The target was peptide deformylase from an unclassified member of the Flavobacteriales: MKLPIYIYGHPVLRKKCKIIDSSYPDLDNLITNMFDTMSGARGVGLAAPQVGLAIKLFLIDIHFIDEENNDEVFKFKRICINPEIIEKKETLQVRESEGCLSIPSLTGDVNRSNYIKVTYLDQNFKKCTEVLRGFSARVFQHEYDHLKGVLFIDYLSNEKRKMMKKKLKNIEKGKFEQLYPIVLKK

The starting binder was a nanobody, numbered here sequentially along its chain: EVQLLESGGGEVQPGGSLRLSCAASGFTGGFYHDSWYRQAPGKQREWVSVIYDDGSTKYAESVKGRFTISRDNAKNTLYLQMSSLRAEDTAVYYCARLYLRLNRPNTRSWGQGTLVTVKP

Predicted starting complex, target first:
Amino acid sequence: MKLPIYIYGHPVLRKKCKIIDSSYPDLDNLITNMFDTMSGARGVGLAAPQVGLAIKLFLIDIHFIDEENNDEVFKFKRICINPEIIEKKETLQVRESEGCLSIPSLTGDVNRSNYIKVTYLDQNFKKCTEVLRGFSARVFQHEYDHLKGVLFIDYLSNEKRKMMKKKLKNIEKGKFEQLYPIVLKK
Amino acid sequence: EVQLLESGGGEVQPGGSLRLSCAASGFTGGFYHDSWYRQAPGKQREWVSVIYDDGSTKYAESVKGRFTISRDNAKNTLYLQMSSLRAEDTAVYYCARLYLRLNRPNTRSWGQGTLVTVKP
């Protein structure tokens, strides 16, 4: 089932998220619905605050299907419960453009490490440790920030923020092309 | 915007070898996967091989063990080394670059193609 995506300006996107454990109610259904939501919005990452829940959960789903033959060419799919970044190589910073499903129509250049070492719990609450590089590392860091109430626009220069101010107000009011279900600030 | 140009196609006997090149120019930054596709006469375009942004590779079953994809980042050039060529490998070969976009639609750029003919 597709859930509505919470849009910039909504307080849930600024909350510090809480740790969860295996007693969290209906977690498997939430994860299924979040994957459906991310797929329907054509995203590669989605954090629980973006569906209205201030909990330490995000999903990554980076995959390509060869549309001409319906063959899956690449897949990187992760369920990350209570994630932590335990190593980040600051000397490997890469500046690249990012978008966010909660901030439609806007992109901005963000510096992020091209190498991180992370831990998280999978869907069975088993601990995973891995090194991420490149695009997967960027997606993880972007989604990890959501759990801290941080949005990619927080990294932009003062000049860029001034240029975006009107657009951000319009987004907050729902003045954008709505391609998926959304929730606005009251 | 990236531009992709294939070269290295031609005629070859069964069992022969060819190396295809795909030179990238214009915009060359970003995160991307580079792929080879091919289209035989009267058939749909099919995926052949991919090299991912982390350098790992994957191959279609029909070419495993015979084809090797590689990339020289300093020269901005993608390669396909083809060995043990068969008649069914006859096709126009295309390179493609798929740019990875964080929570935005991906964008794909295509080359114009290079013809490989394996004589019966």

The site included an aromatic patch (target Phe64, Phe74 and Phe135), a strand carrying Val94 and Glu96, and a helical surface presenting Arg138, Val139 and His142. All structures and binding effects described here were computed, and experiments would be needed to confirm them.

The first design changed binder phenylalanine 31 to tryptophan and lysine 58 to asparagine, and predicted binding was weaker. In CDR1, Phe31 had rested against target Glu96, Gly134, Phe135 and Arg138, whereas Lys58 in CDR2 only grazed the target. Neither new residue could be placed reliably. Tryptophan may have been too bulky, but its effect was not isolated.

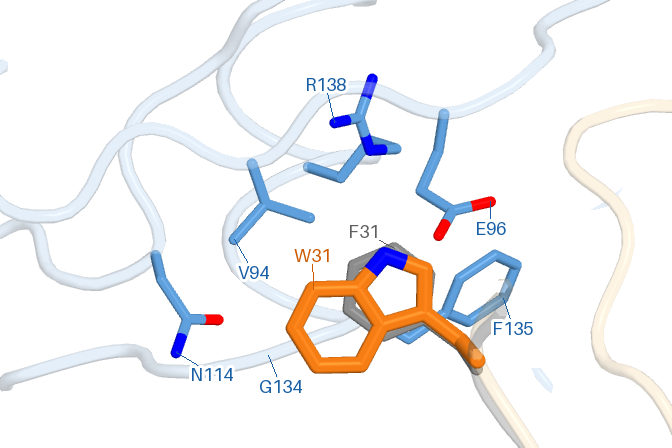
Phenylalanine 31 to tryptophan near target Glu96, Phe135 and Arg138, with the old side chain gray, the new one orange and target residues blue. Here and below, any dashes link polar atoms that lie close in one sampled model; the text follows the consensus of the predictions, so the two can differ.

Changing arginine 101 to serine in CDR3 of the starting binder left predicted binding about the same. Both residues merely brushed target Val44 and Phe135, so there was little contact to lose. The replacement was not kept.

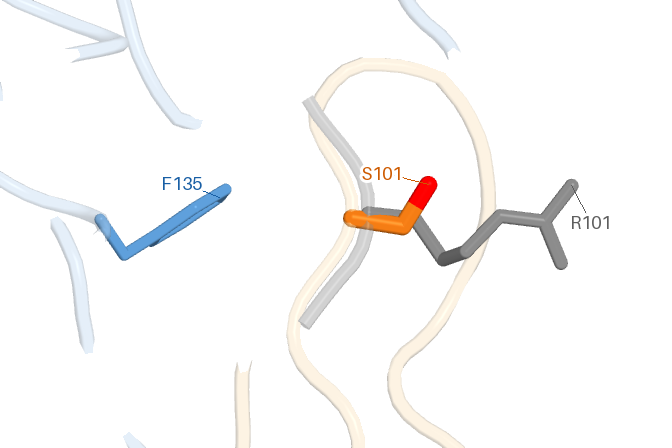
Arginine 101 to serine beside target Phe135.

With lysine 58 to leucine and asparagine 103 to threonine, the nanobody was predicted to bind worse. Asn103 in CDR3 had hydrogen-bonded to the backbone of target Val44 and Gly45 and lain against Cys100 and Leu101. A shorter, branched threonine might not reach those partners, although the positions of both new residues were uncertain.

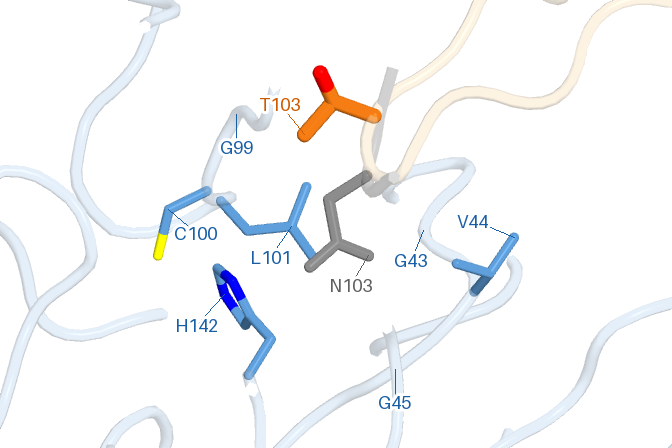
Asparagine 103 to threonine near target Val44, Gly45, Cys100 and Leu101.

Glycine 30 to lysine, paired with phenylalanine 31 to aspartate, weakened the modelled interaction. No dependable arrangement emerged for either residue. Trading an aromatic ring for a negative charge near target Glu96 was a plausible cause, though the lysine could also have contributed. The starting binder remained the running best.

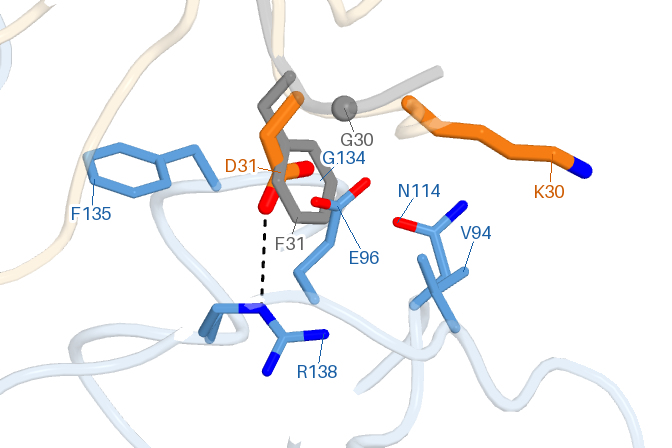
Glycine 30 to lysine and phenylalanine 31 to aspartate near target Glu96, Phe135 and Arg138.

A design combining glycine 30 to alanine with arginine 108 to glutamine was expected to be a stronger binder. Gly30 had hardly met target Glu96, but Ala30 settled against it and formed a backbone hydrogen bond. Binder Phe31 also reached target Val94, and binder Tyr99 hydrogen-bonded to Glu96. Alanine restricts backbone motion and may have steadied CDR1. Position 108 in CDR3 made no lasting contact before or after, although an indirect contribution was possible. This became the running best.

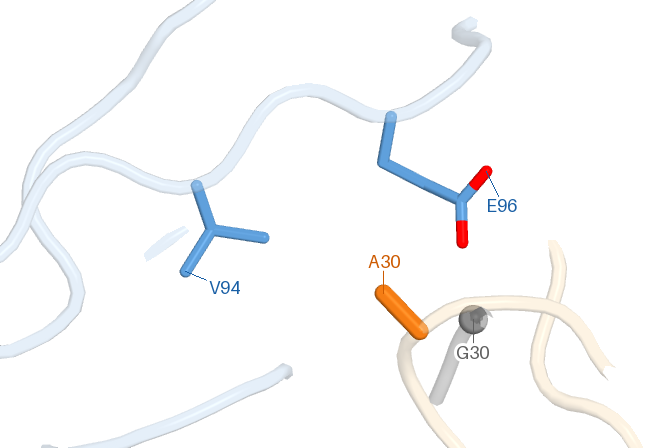
Glycine 30 to alanine beside target Val94 and Glu96.

Leucine 100 to tyrosine made no appreciable difference to predicted binding. Either side chain at this CDR3 position lay against target Phe64 and Phe135, suggesting that the ring supplied much the same nonpolar contact. Binder Tyr99 lost its hydrogen bond to target Glu96, and leucine was retained.

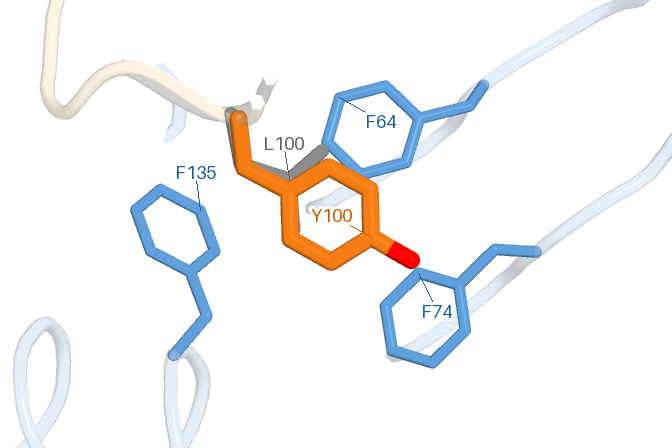
Leucine 100 to tyrosine among target Phe64, Phe74 and Phe135.

After aspartate 53 to alanine in CDR2, the modelled interaction was about as strong as before. The hydrogen bond from Asp53 to the backbone of target Phe135 disappeared. Meanwhile, target Glu96 exchanged its hydrogen bond with binder Tyr99 for a salt bridge with binder Arg101, perhaps offsetting the loss. Aspartate stayed.

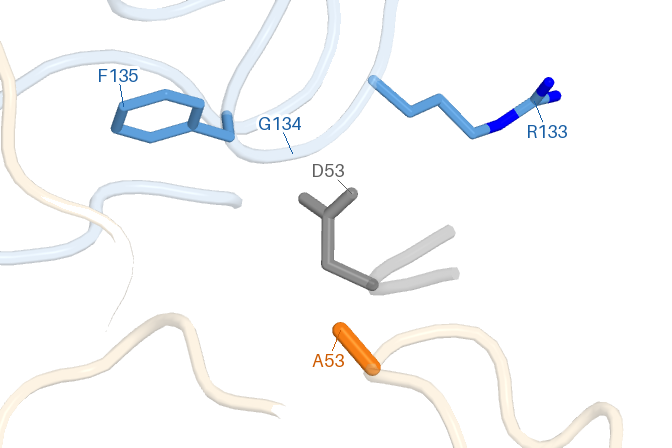
Aspartate 53 to alanine near target Arg133, Gly134 and Phe135.

Phenylalanine 31 to tyrosine and asparagine 103 to histidine together gave stronger predicted binding. Tyr31 preserved the ring's contacts and added a hydrogen bond to target Arg138, a good chemical match for a surface that was partly nonpolar and partly charged. His103 gave up the asparagine's backbone bonds and leaned on target Gly99 and Thr107. Framework Tyr37 gained a hydrogen bond to target Asp66, while some contacts lapsed, including the backbone bond between binder Leu102 and target Gly99. Neither replacement could be credited alone, and both were carried forward.

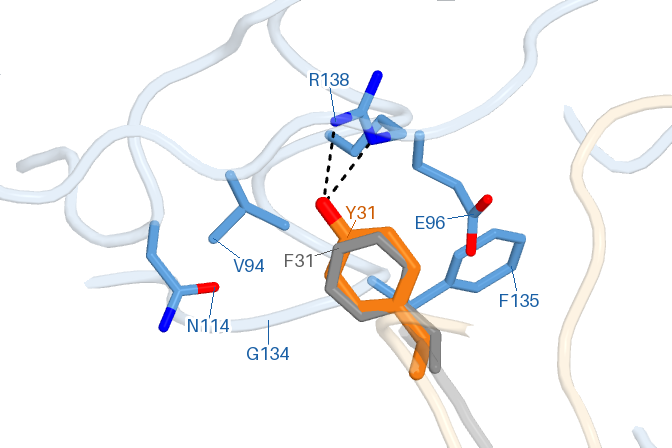
Phenylalanine 31 to tyrosine among target Val94, Glu96, Phe135 and Arg138.

The next design changed tyrosine 99 to phenylalanine and leucine 102 to valine in CDR3, and was expected to be a weaker binder. Leu102 had nestled among target Glu98, Phe135, Arg138, Val139 and His142. The shorter valine lost Val139 but restored the backbone bond to target Gly99, and binder Tyr37 lost its bond to target Asp66. Position 99 now had no persistent contact with either ring, so the cause remained unresolved. Both replacements were dropped.

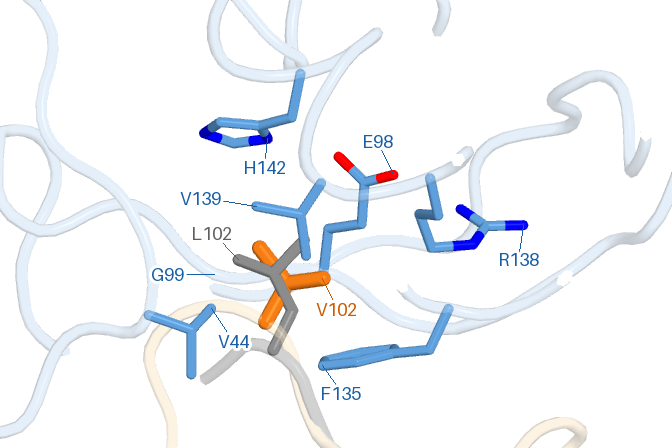
Leucine 102 to valine among target Glu98, Phe135, Val139 and His142.

Histidine 33 to methionine in CDR1 left predicted binding essentially unchanged. The flexible, nonpolar methionine kept the contact with target Phe74 and added Val73, but this brought no evident benefit, and histidine remained.

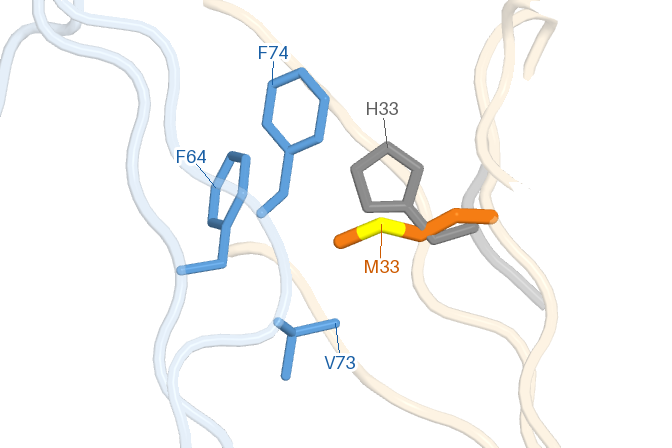
Histidine 33 to methionine near target Phe64, Val73 and Phe74.

With leucine 102 to serine, the nanobody was predicted to bind about as well as the running best. The small, polar serine only skimmed the surface that leucine had covered. The contacts did not explain this tolerance, which cautioned against blaming the earlier valine result simply on lost bulk. Leucine was kept.

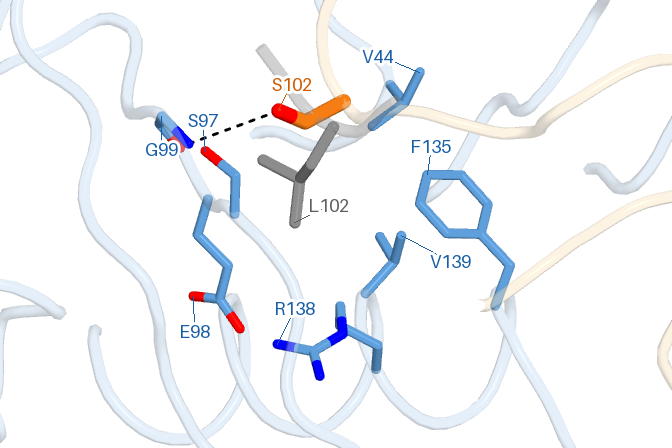
Leucine 102 to serine near target Glu98, Gly99 and Phe135.

Changing tyrosine 99 to threonine made the modelled interaction stronger. Neither residue held a steady contact with the target, so the effect was probably indirect, perhaps through the shape of CDR3. Binder Asp54 now met target Arg133, and binder Gln108 met target Phe64. In exchange, binder Tyr37 left target Asp66, and binder Tyr52 lost its hydrogen bond to the backbone of target Val73. Thr99 joined the running best.

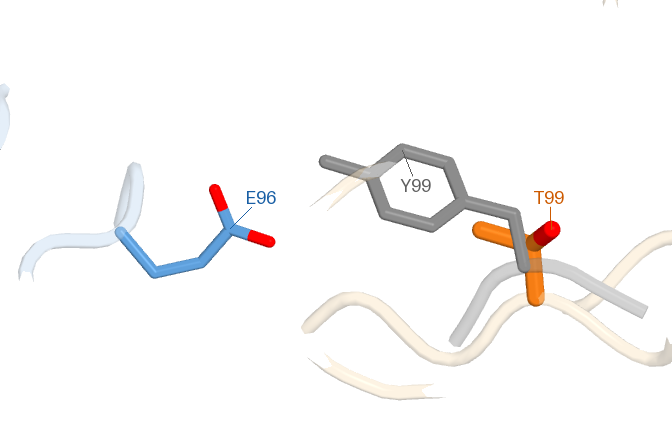
Tyrosine 99 to threonine near target Glu96.

When leucine 100 to lysine was combined with glutamine 108 to arginine, predicted binding was far weaker. Leu100 had pressed against target Phe135, which lysine scarcely reached, and Arg108 abandoned target Phe64 for a salt bridge with Asp66. Binder Tyr31 also lost target Val94. Although hydrogen bonds returned elsewhere, charged groups seemed poor substitutes for contact with the aromatic patch. The pair was discarded.

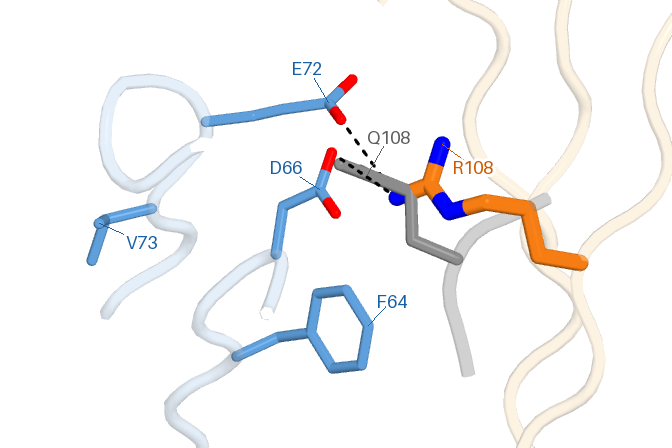
Glutamine 108 to arginine near target Phe64 and Asp66.

Tyrosine 31 to aspartate, made alone, produced a design predicted to bind much worse. Asp31 formed a salt bridge with target Arg138 and a hydrogen bond to the backbone of Phe135, but lost the ring's contacts with Val94, Glu96 and Gly134. The nanobody shifted, and its Ala30 no longer rested against target Glu96. A favorable charge pair apparently could not replace the broad aromatic surface, and tyrosine stayed.

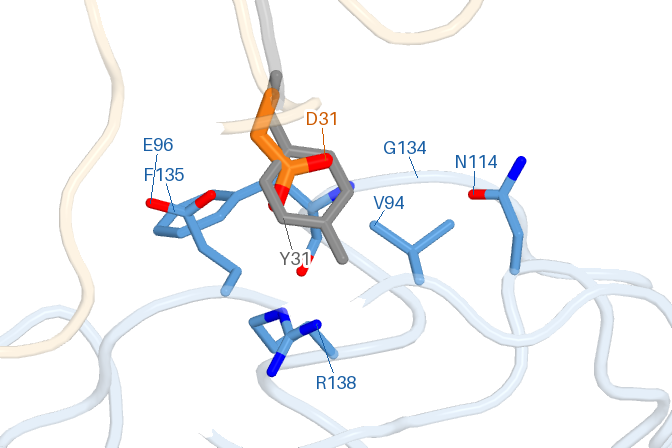
Tyrosine 31 to aspartate among target Val94, Glu96, Phe135 and Arg138.

Arginine 101 to serine was tried again on the current running best, and predicted binding was stronger. Position 101 itself only grazed target Phe135, but binder His103 now lay against target Ser97 and hydrogen-bonded to its backbone, while framework Arg45 lost a salt bridge to target Glu68. Because the same replacement had been neutral earlier, its benefit probably depended on intervening changes, possibly His103. Serine was retained.

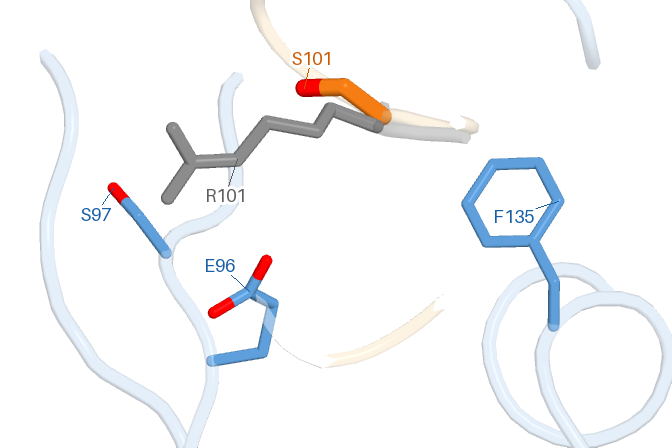
Arginine 101 to serine near target Glu96, Ser97 and Phe135.

The best design overall carried Ala30, Tyr31, Thr99, Ser101, His103 and Gln108, and was predicted to bind far better than the start, with a confidently modelled interface: EVQLLESGGGEVQPGGSLRLSCAASGFTGAYYHDSWYRQAPGKQREWVSVIYDDGSTKYAESVKGRFTISRDNAKNTLYLQMSSLRAEDTAVYYCARLTLSLHRPNTQSWGQGTLVTVKP

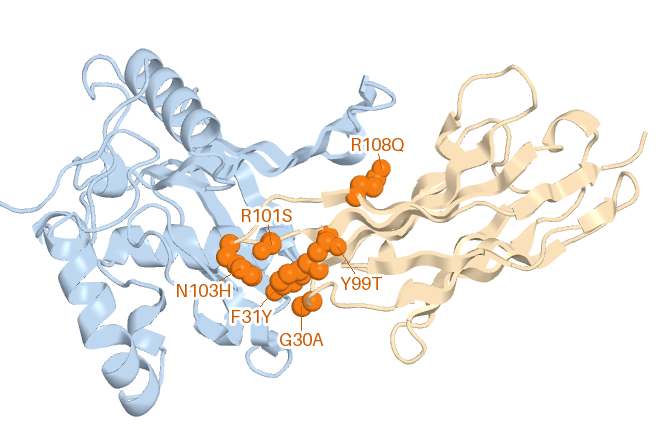
The final complex, with the target pale blue, the binder pale orange and side chains that differ from the start as orange spheres.

For this target, the predictions favored an aromatic ring at binder position 31, particularly a tyrosine spanning target Val94, Glu96 and Phe135 and bonding to Arg138, with a small alanine beside it at 30. They favored uncharged contacts with the aromatic patch, supplied by binder His33, Tyr52, Leu98, Leu100 and Gln108. In CDR3, small polar residues suited positions 99 and 101 once histidine occupied 103, whereas Leu102 mattered less than its many contacts implied. The clearest thing to avoid was aspartate at 31, even with its salt bridge. Tryptophan at 31, threonine at 103, and lysine at 100 with arginine at 108 were also disfavored, though only on the evidence of paired replacements.